The target is a DUF4258 domain-containing protein from Planctomycetota.

Target sequence: MAVDILQRIRGCIEDHAYALSEHAYDEMDADSLDVLDVESAVLTGKVDRQMTDDPRGIRYVVIGTACDLTTQVGVVVRFVEGDQLLVITVYEIE

Starting nanobody sequence: QVQLQESGGGLVQAGGSLRLSCVASGRTDDIFLDVWFRQAPGKERKFVAAIAGERTRYAESVKGRFTISRDNAKNTVHLQMNSLKPEDTAVYYCHSGSSSGGEGYWGKGTQVTVSS

A model of the two together, with the target as the first chain:
Amino acid sequence: MAVDILQRIRGCIEDHAYALSEHAYDEMDADSLDVLDVESAVLTGKVDRQMTDDPRGIRYVVIGTACDLTTQVGVVVRFVEGDQLLVITVYEIE
Amino acid sequence: QVQLQESGGGLVQAGGSLRLSCVASGRTDDIFLDVWFRQAPGKERKFVAAIAGERTRYAESVKGRFTISRDNAKNTVHLQMNSLKPEDTAVYYCHSGSSSGGEGYWGKGTQVTVSS
């Protein structure tokens, strides 16, 4: 059975088993996004790609919409210890 | 599947208040994000307010006048609308985002009319 990585990511969001990096907060401020927009993007979105070039683990790019359901938002995540999710980058897609 | 039903709309004078409710029924255990939208005649649908857990967000045009809240025991989301203005006249829709993805679930809408 193939592992549905998106469902695993969404599980972390639902369980509040995630943290945002300092870089993600800075980018969110710059784009006037908040945590609800990050959660909305994960819940509405799809995995756009994964990146395997970081020894700390696979990074997944989820693209979805902010809570206005129109603004496109990219969210880059990685799993960390304890089955938790680290949100590395958040950005608005023009 | 999930079915959403709005209620509480109506006709009110400017400065008045209304309380909208959105009751979710069906398989609701994967709903995580609830949003109110509104659509005035001839205009695009616009974001009003959102709630997930204890986190809330408001459109700037309603901040300080509207309050979104959730009663988890009743699977109901409320929108308390105070200091209503004629510009608030619209059909108000609730939307519930599912962790299963997709477009989520929409209610049929409730009309709010604010007279001057």

All structures and shifts in binding described here are computed predictions, not measurements.

## Round 1: CDR2 and CDR3

The predicted consequence of A52→H and H95→L is weakened binding. In the starting binder, A52 grazes target L36 and E39, while H95 rests on target L69. The variant cannot be placed confidently, so the cause is unclear, and the starting design remains the parent sequence.

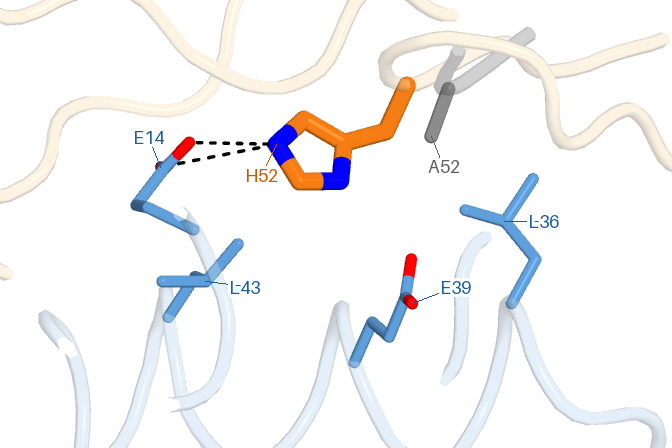
A52→H near target L36 and E39, with the old side chain gray, the new one orange and target residues blue. Dashes in these pictures mark polar contacts in a single prediction; some don't hold up in repeat predictions, and the text doesn't count them.

## Round 2: CDR1 and CDR2

With F32→V, T56→Y and R57→K on the binder, modelled affinity rises sharply relative to the parent sequence. Binder F32 spans target I13, E14, H16, E39 and L43, whereas the smaller valine keeps only L43. Binder K57 retains the salt bridge to target D37, loses the one to D34 and adds packing on L36, which position 56 still only brushes. These contacts do not readily explain so large a gain. All three changes carry forward.

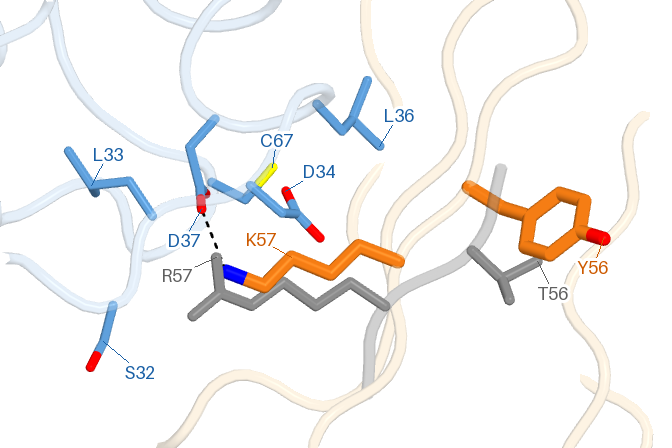
R57→K and T56→Y beside target D34, L36 and D37.

## Round 3: CDR2 and CDR3

Carrying K57→R and G97→L, the binder is predicted to bind better than the parent sequence. Glycine hardly reaches the target, but leucine lies against its helical residues L43 and T44, plausibly burying nonpolar surface. The restored arginine keeps the salt bridge to target D37 and hydrogen-bonds to the backbone of target S32. Binder S99 also gains a hydrogen bond to target E14. Either change could be responsible, and both are kept.

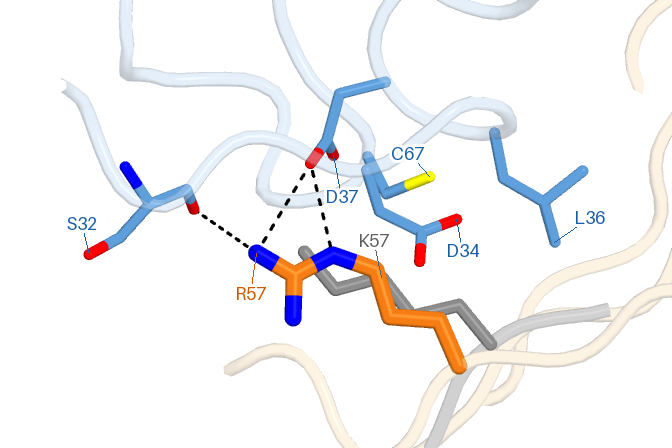
K57→R beside target S32, D34 and D37.

## Round 4: CDR3

The expected result of L97→D and S100→Q is much weaker binding. Binder D97 still meets target L43 but loses T44, and a charge is probably costly on this largely nonpolar patch. Binder Q100 remains peripheral, while binder D30 now sits near the like-charged target E14. Neither change is kept.

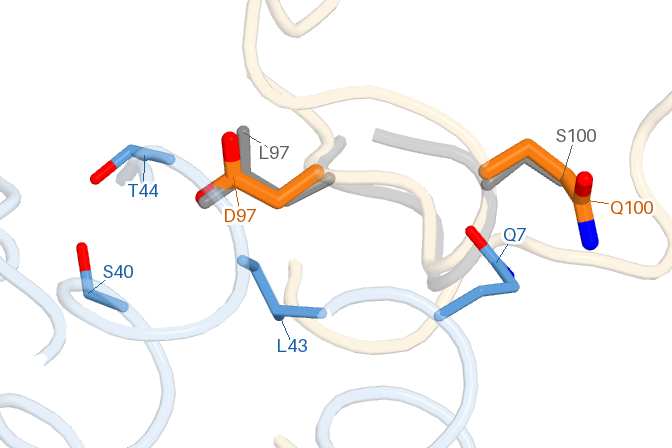
L97→D and S100→Q with target Q7, L43 and T44.

## Round 5: CDR1 and CDR3

With L33→T and G102→Y, computed affinity falls far below that of the parent sequence. Binder L33 nestles against target L36, S40 and L43, whereas the shorter, more polar threonine only skims E39 and L43. Binder Y102 adds little contact in return. Lost packing is a likely cause, and the pair is dropped.

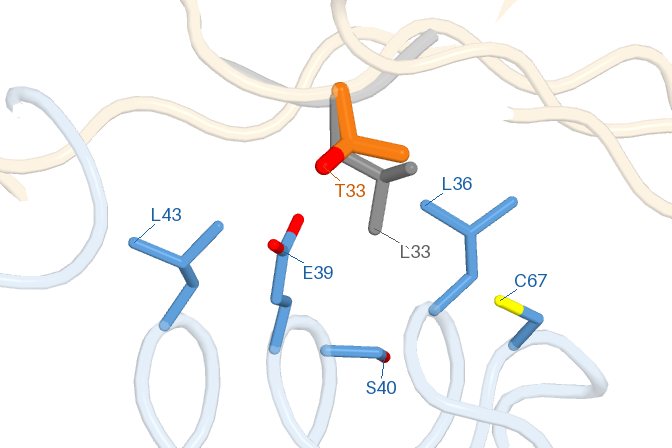
L33→T facing target L36, S40 and L43.

## Round 6: CDR1 and CDR3

Bearing L33→W and G101→I, the binder is expected to bind far worse than the parent sequence, which stays in place. No reliable complex emerges. Tryptophan may be too large for leucine's place on the target helix, although replacing the flexible binder G101 could also disturb CDR3.

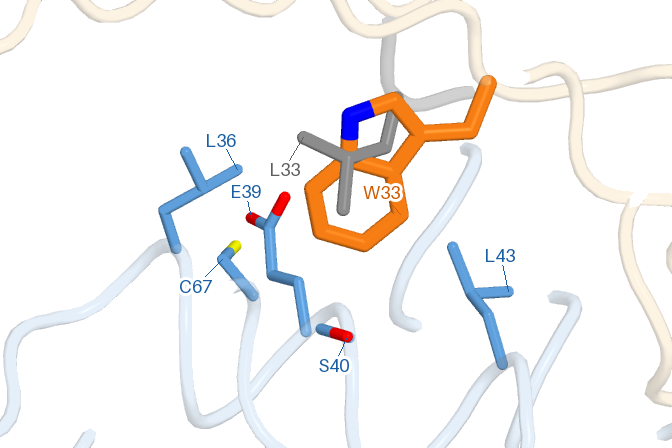
L33→W among target L36, S40, L43 and C67.

## Round 7: CDR3

The modelled effect of S99→K and S100→Q is weakened binding. Binder S99 hydrogen-bonds to target Q7 and E14. Lysine trades those bonds for a salt bridge to E14, and binder Q100 gains a backbone hydrogen bond to target R10. The new charge pair may not repay the loss of serine's short-range bonds. The parent sequence stands.

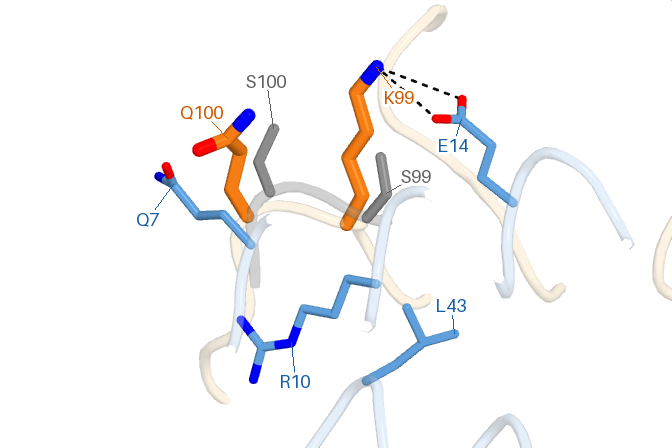
S99→K and S100→Q near target Q7, R10 and E14.

## Round 8: CDR1 and CDR2

With D34→T and Y56→T on the binder, predicted affinity increases over the parent sequence. Binder position 34 has no stable target contact before or after, and position 56 only grazes target L36 either way. The contacts leave the gain unexplained, though an effect on loop shape or overall charge is possible. Both changes carry forward.

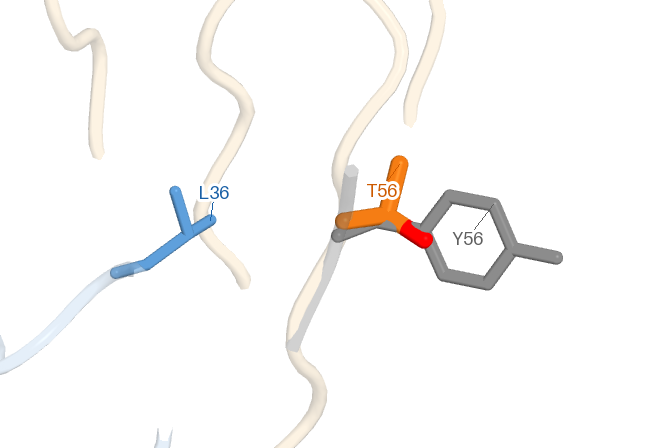
Y56→T beside target L36.

## Round 9: CDR3

The computed consequence of L97→F and S100→P is greatly weakened binding. Binder F97 holds target T44 but leaves L43, which binder L33 also releases. Binder P100 reaches target Q7 and R10, yet neighbouring S99 stops packing against target E14. A bulkier ring and a stiffer loop may together unseat the binder. Both are discarded.

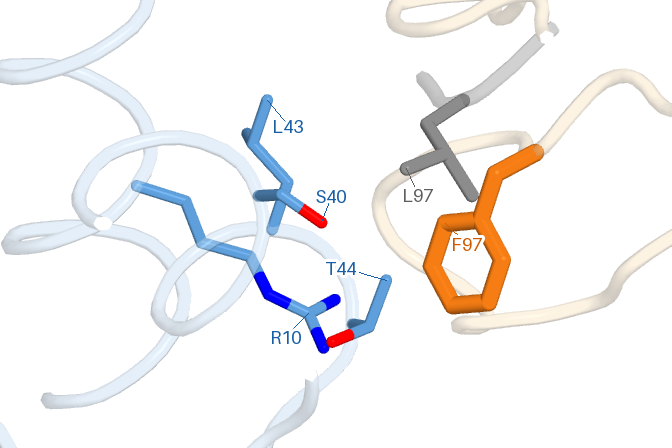
L97→F beside target L43 and T44.

## Round 10: CDR2 and CDR3

With R55→Y, L97→F and S98→I, expected affinity drops steeply from that of the parent sequence, which is retained. Binder R55 forms a salt bridge with target E39 and hydrogen bonds with H16 and Y18. Tyrosine preserves only its packing against target V35 and L36. Here binder F97 covers target L43, T44 and L69, and binder I98 stays marginal, so the lost polar network is a plausible contributor.

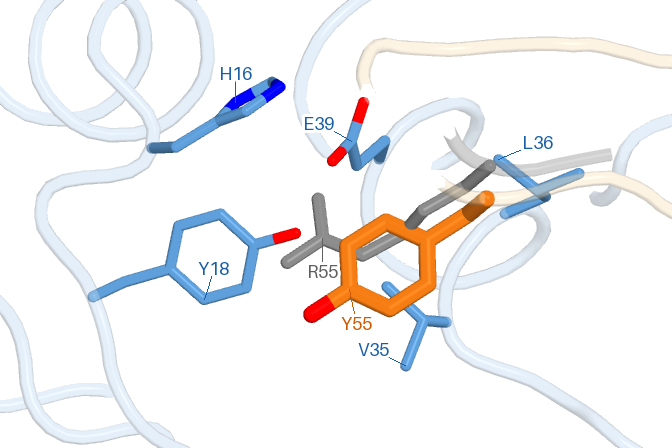
R55→Y among target H16, Y18, V35, L36 and E39.

## Round 11: CDR3

Carrying L97→G, S99→P and S100→D, the binder is modelled to bind far worse than the parent sequence. Its placement is uncertain, but glycine removes the side chain that covers target L43 and T44, and proline lacks serine's hydrogen-bond donors for target E14. None of the changes is adopted.

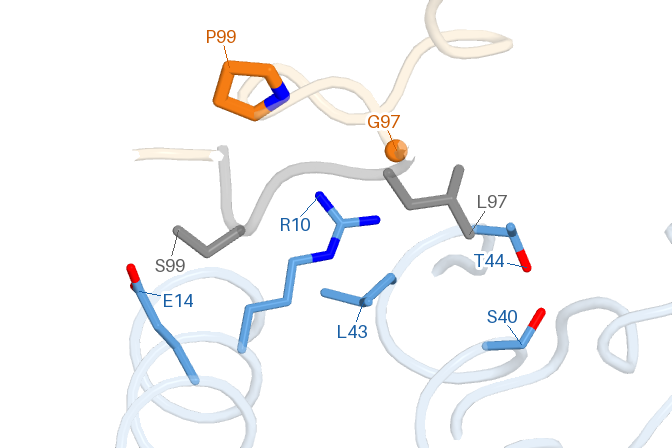
S99→P and L97→G laid onto the parent sequence's pose, near target E14, L43 and T44.

## Round 12: CDR3

The predicted result of H95→D, L97→H and G102→D is much weaker binding. There is no trustworthy pose to inspect. In the parent sequence, binder H95 and L97 meet target L69 and L43 respectively, so more polar replacements may suit those leucines poorly. The variant is set aside.

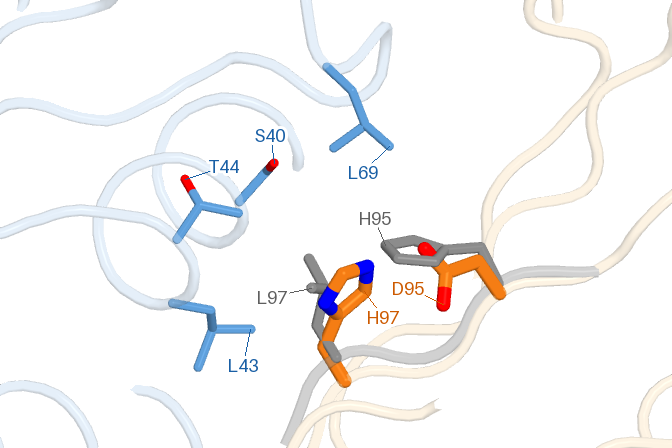
L97→H and H95→D laid onto the parent sequence's pose, near target L43, T44 and L69.

## Round 13: CDR1 and CDR3

With D30→E, L33→F and G101→E, modelled affinity decreases greatly relative to the parent sequence. Binder F33 keeps target S40 and L43 and adds L36 and C67, but binder L97 loses L43. Neither new glutamate finds a firm partner. The ring may displace useful packing, or the added negative charge may be unfavorable. Nothing carries forward.

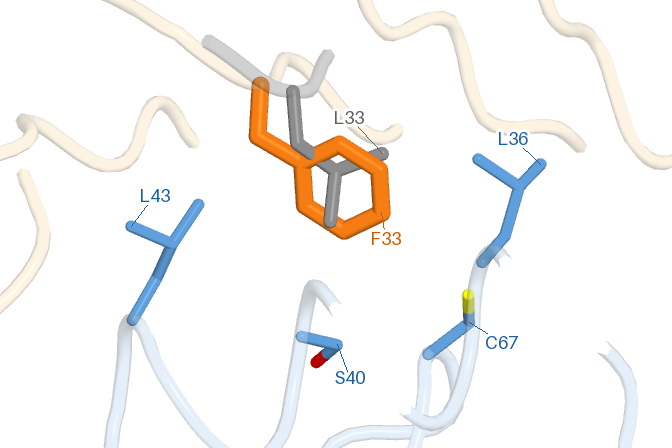
L33→F against target L36, S40, L43 and C67.

## Round 14: CDR1, CDR2 and CDR3

Bearing L33→I, A50→V and G101→R, the binder is predicted to bind about as well as the parent sequence. Binder I33 preserves contact with target S40 and L43 and adds E39, binder V50 still rests on target C67, and binder R101 stays at the fringe. Modest aliphatic swaps appear tolerated, but the parent sequence is kept.

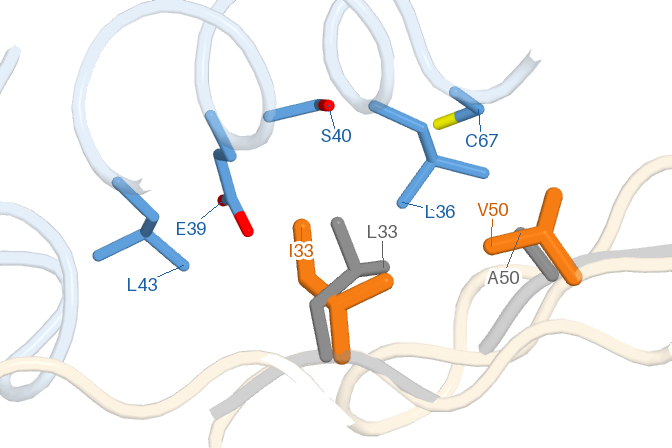
L33→I and A50→V with target E39, S40, L43 and C67.

## Round 15: CDR2

The expected effect of A50→G and G53→F is a large loss of binding. Glycine gives up alanine's contact with target C67. Binder F53 gains target I13, E14 and H16, while binder L33 slips off target L43. Binder F32 covers that same patch before round 2, hinting that an aromatic ring is unhelpful there, though neither round isolates this. Both changes are dropped.

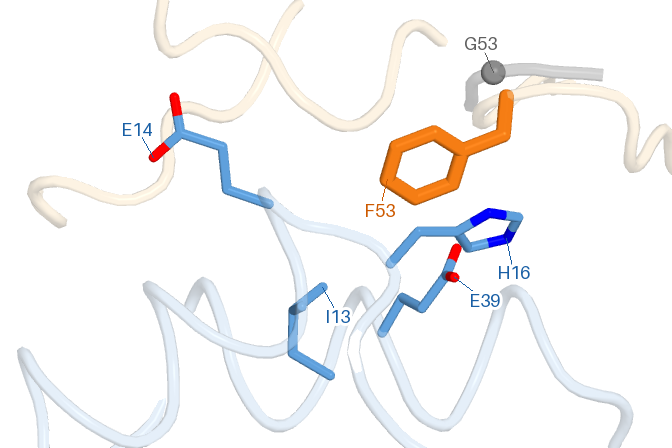
G53→F near target I13, E14 and H16.

## Round 16: CDR3

With S98→R and S99→D, computed affinity is far lower than for the parent sequence, which stays. The variant has no dependable pose. Aspartate would probably repel target E14, which accepts serine's hydrogen bond, and arginine would bring bulk and charge near target L43.

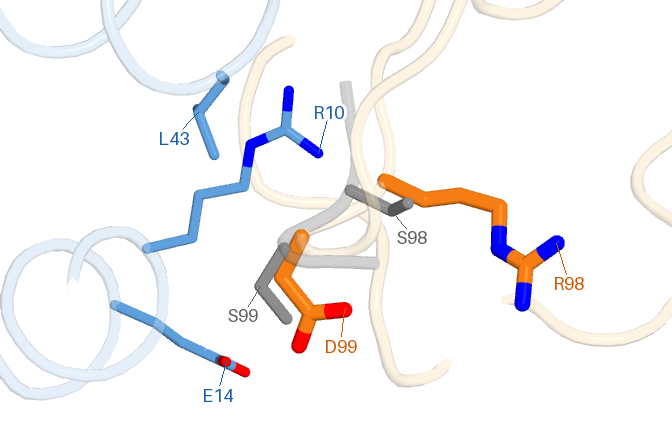
S99→D and S98→R near target R10, E14 and L43.

## Round 17: CDR3

Carrying L97→F and S99→R, the binder is expected to bind far worse than the parent sequence. Binder R99 gains a salt bridge to target E14 and a backbone hydrogen bond to R10 but loses Q7. Binder F97 exchanges target L43 for L69, and binder L33 also loses L43. The new contacts apparently fail to compensate, and neither change is kept.

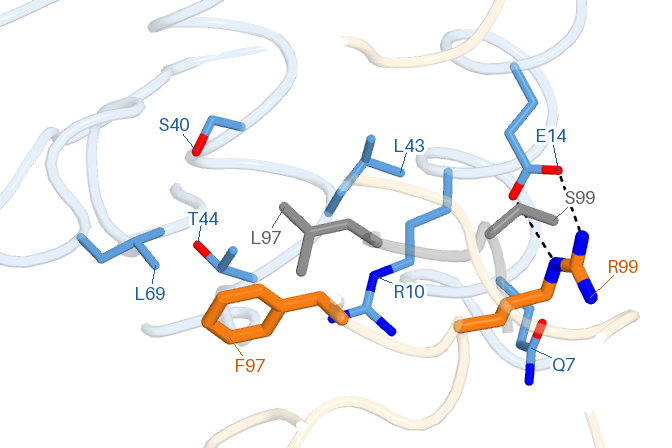
S99→R and L97→F with target R10, E14, L43, T44 and L69.

## The resulting design

The best design comes from round 8. It differs from the start by F32→V, D34→T and G97→L, and is predicted to bind far better, with a confidently modelled interface.

Final sequence: QVQLQESGGGLVQAGGSLRLSCVASGRTDDIVLTVWFRQAPGKERKFVAAIAGERTRYAESVKGRFTISRDNAKNTVHLQMNSLKPEDTAVYYCHSLSSSGGEGYWGKGTQVTVSS

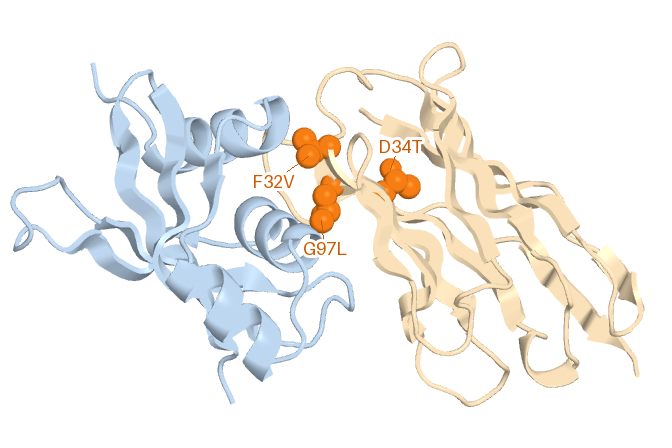
The final complex, with the target pale blue, the binder pale orange and side chains that differ from the start as orange spheres.

## What the target wants

The predictions favor medium aliphatic side chains around target L43: valine at binder position 32, leucine or perhaps isoleucine at 33, and leucine at 97. Binder F37, F47, A50, H95 and W106 cover the target loop from C67 to L69, although the three framework residues among them are never varied.

For polar contacts, the predictions favor binder R55 against target E39, H16 and Y18, arginine or lysine at binder 57 against target D37, and a small hydrogen-bond donor, serine, at binder 99 beside target E14.

Because changes always come in groups, the cautions are inferences. The predictions argue against aromatic or polar replacements at binder 33 and 97, charge or proline at 99, and giving up R55 or H95. They also discourage adding bulk simply to make contacts, especially when binder L33 or L97 loses its hold on target L43.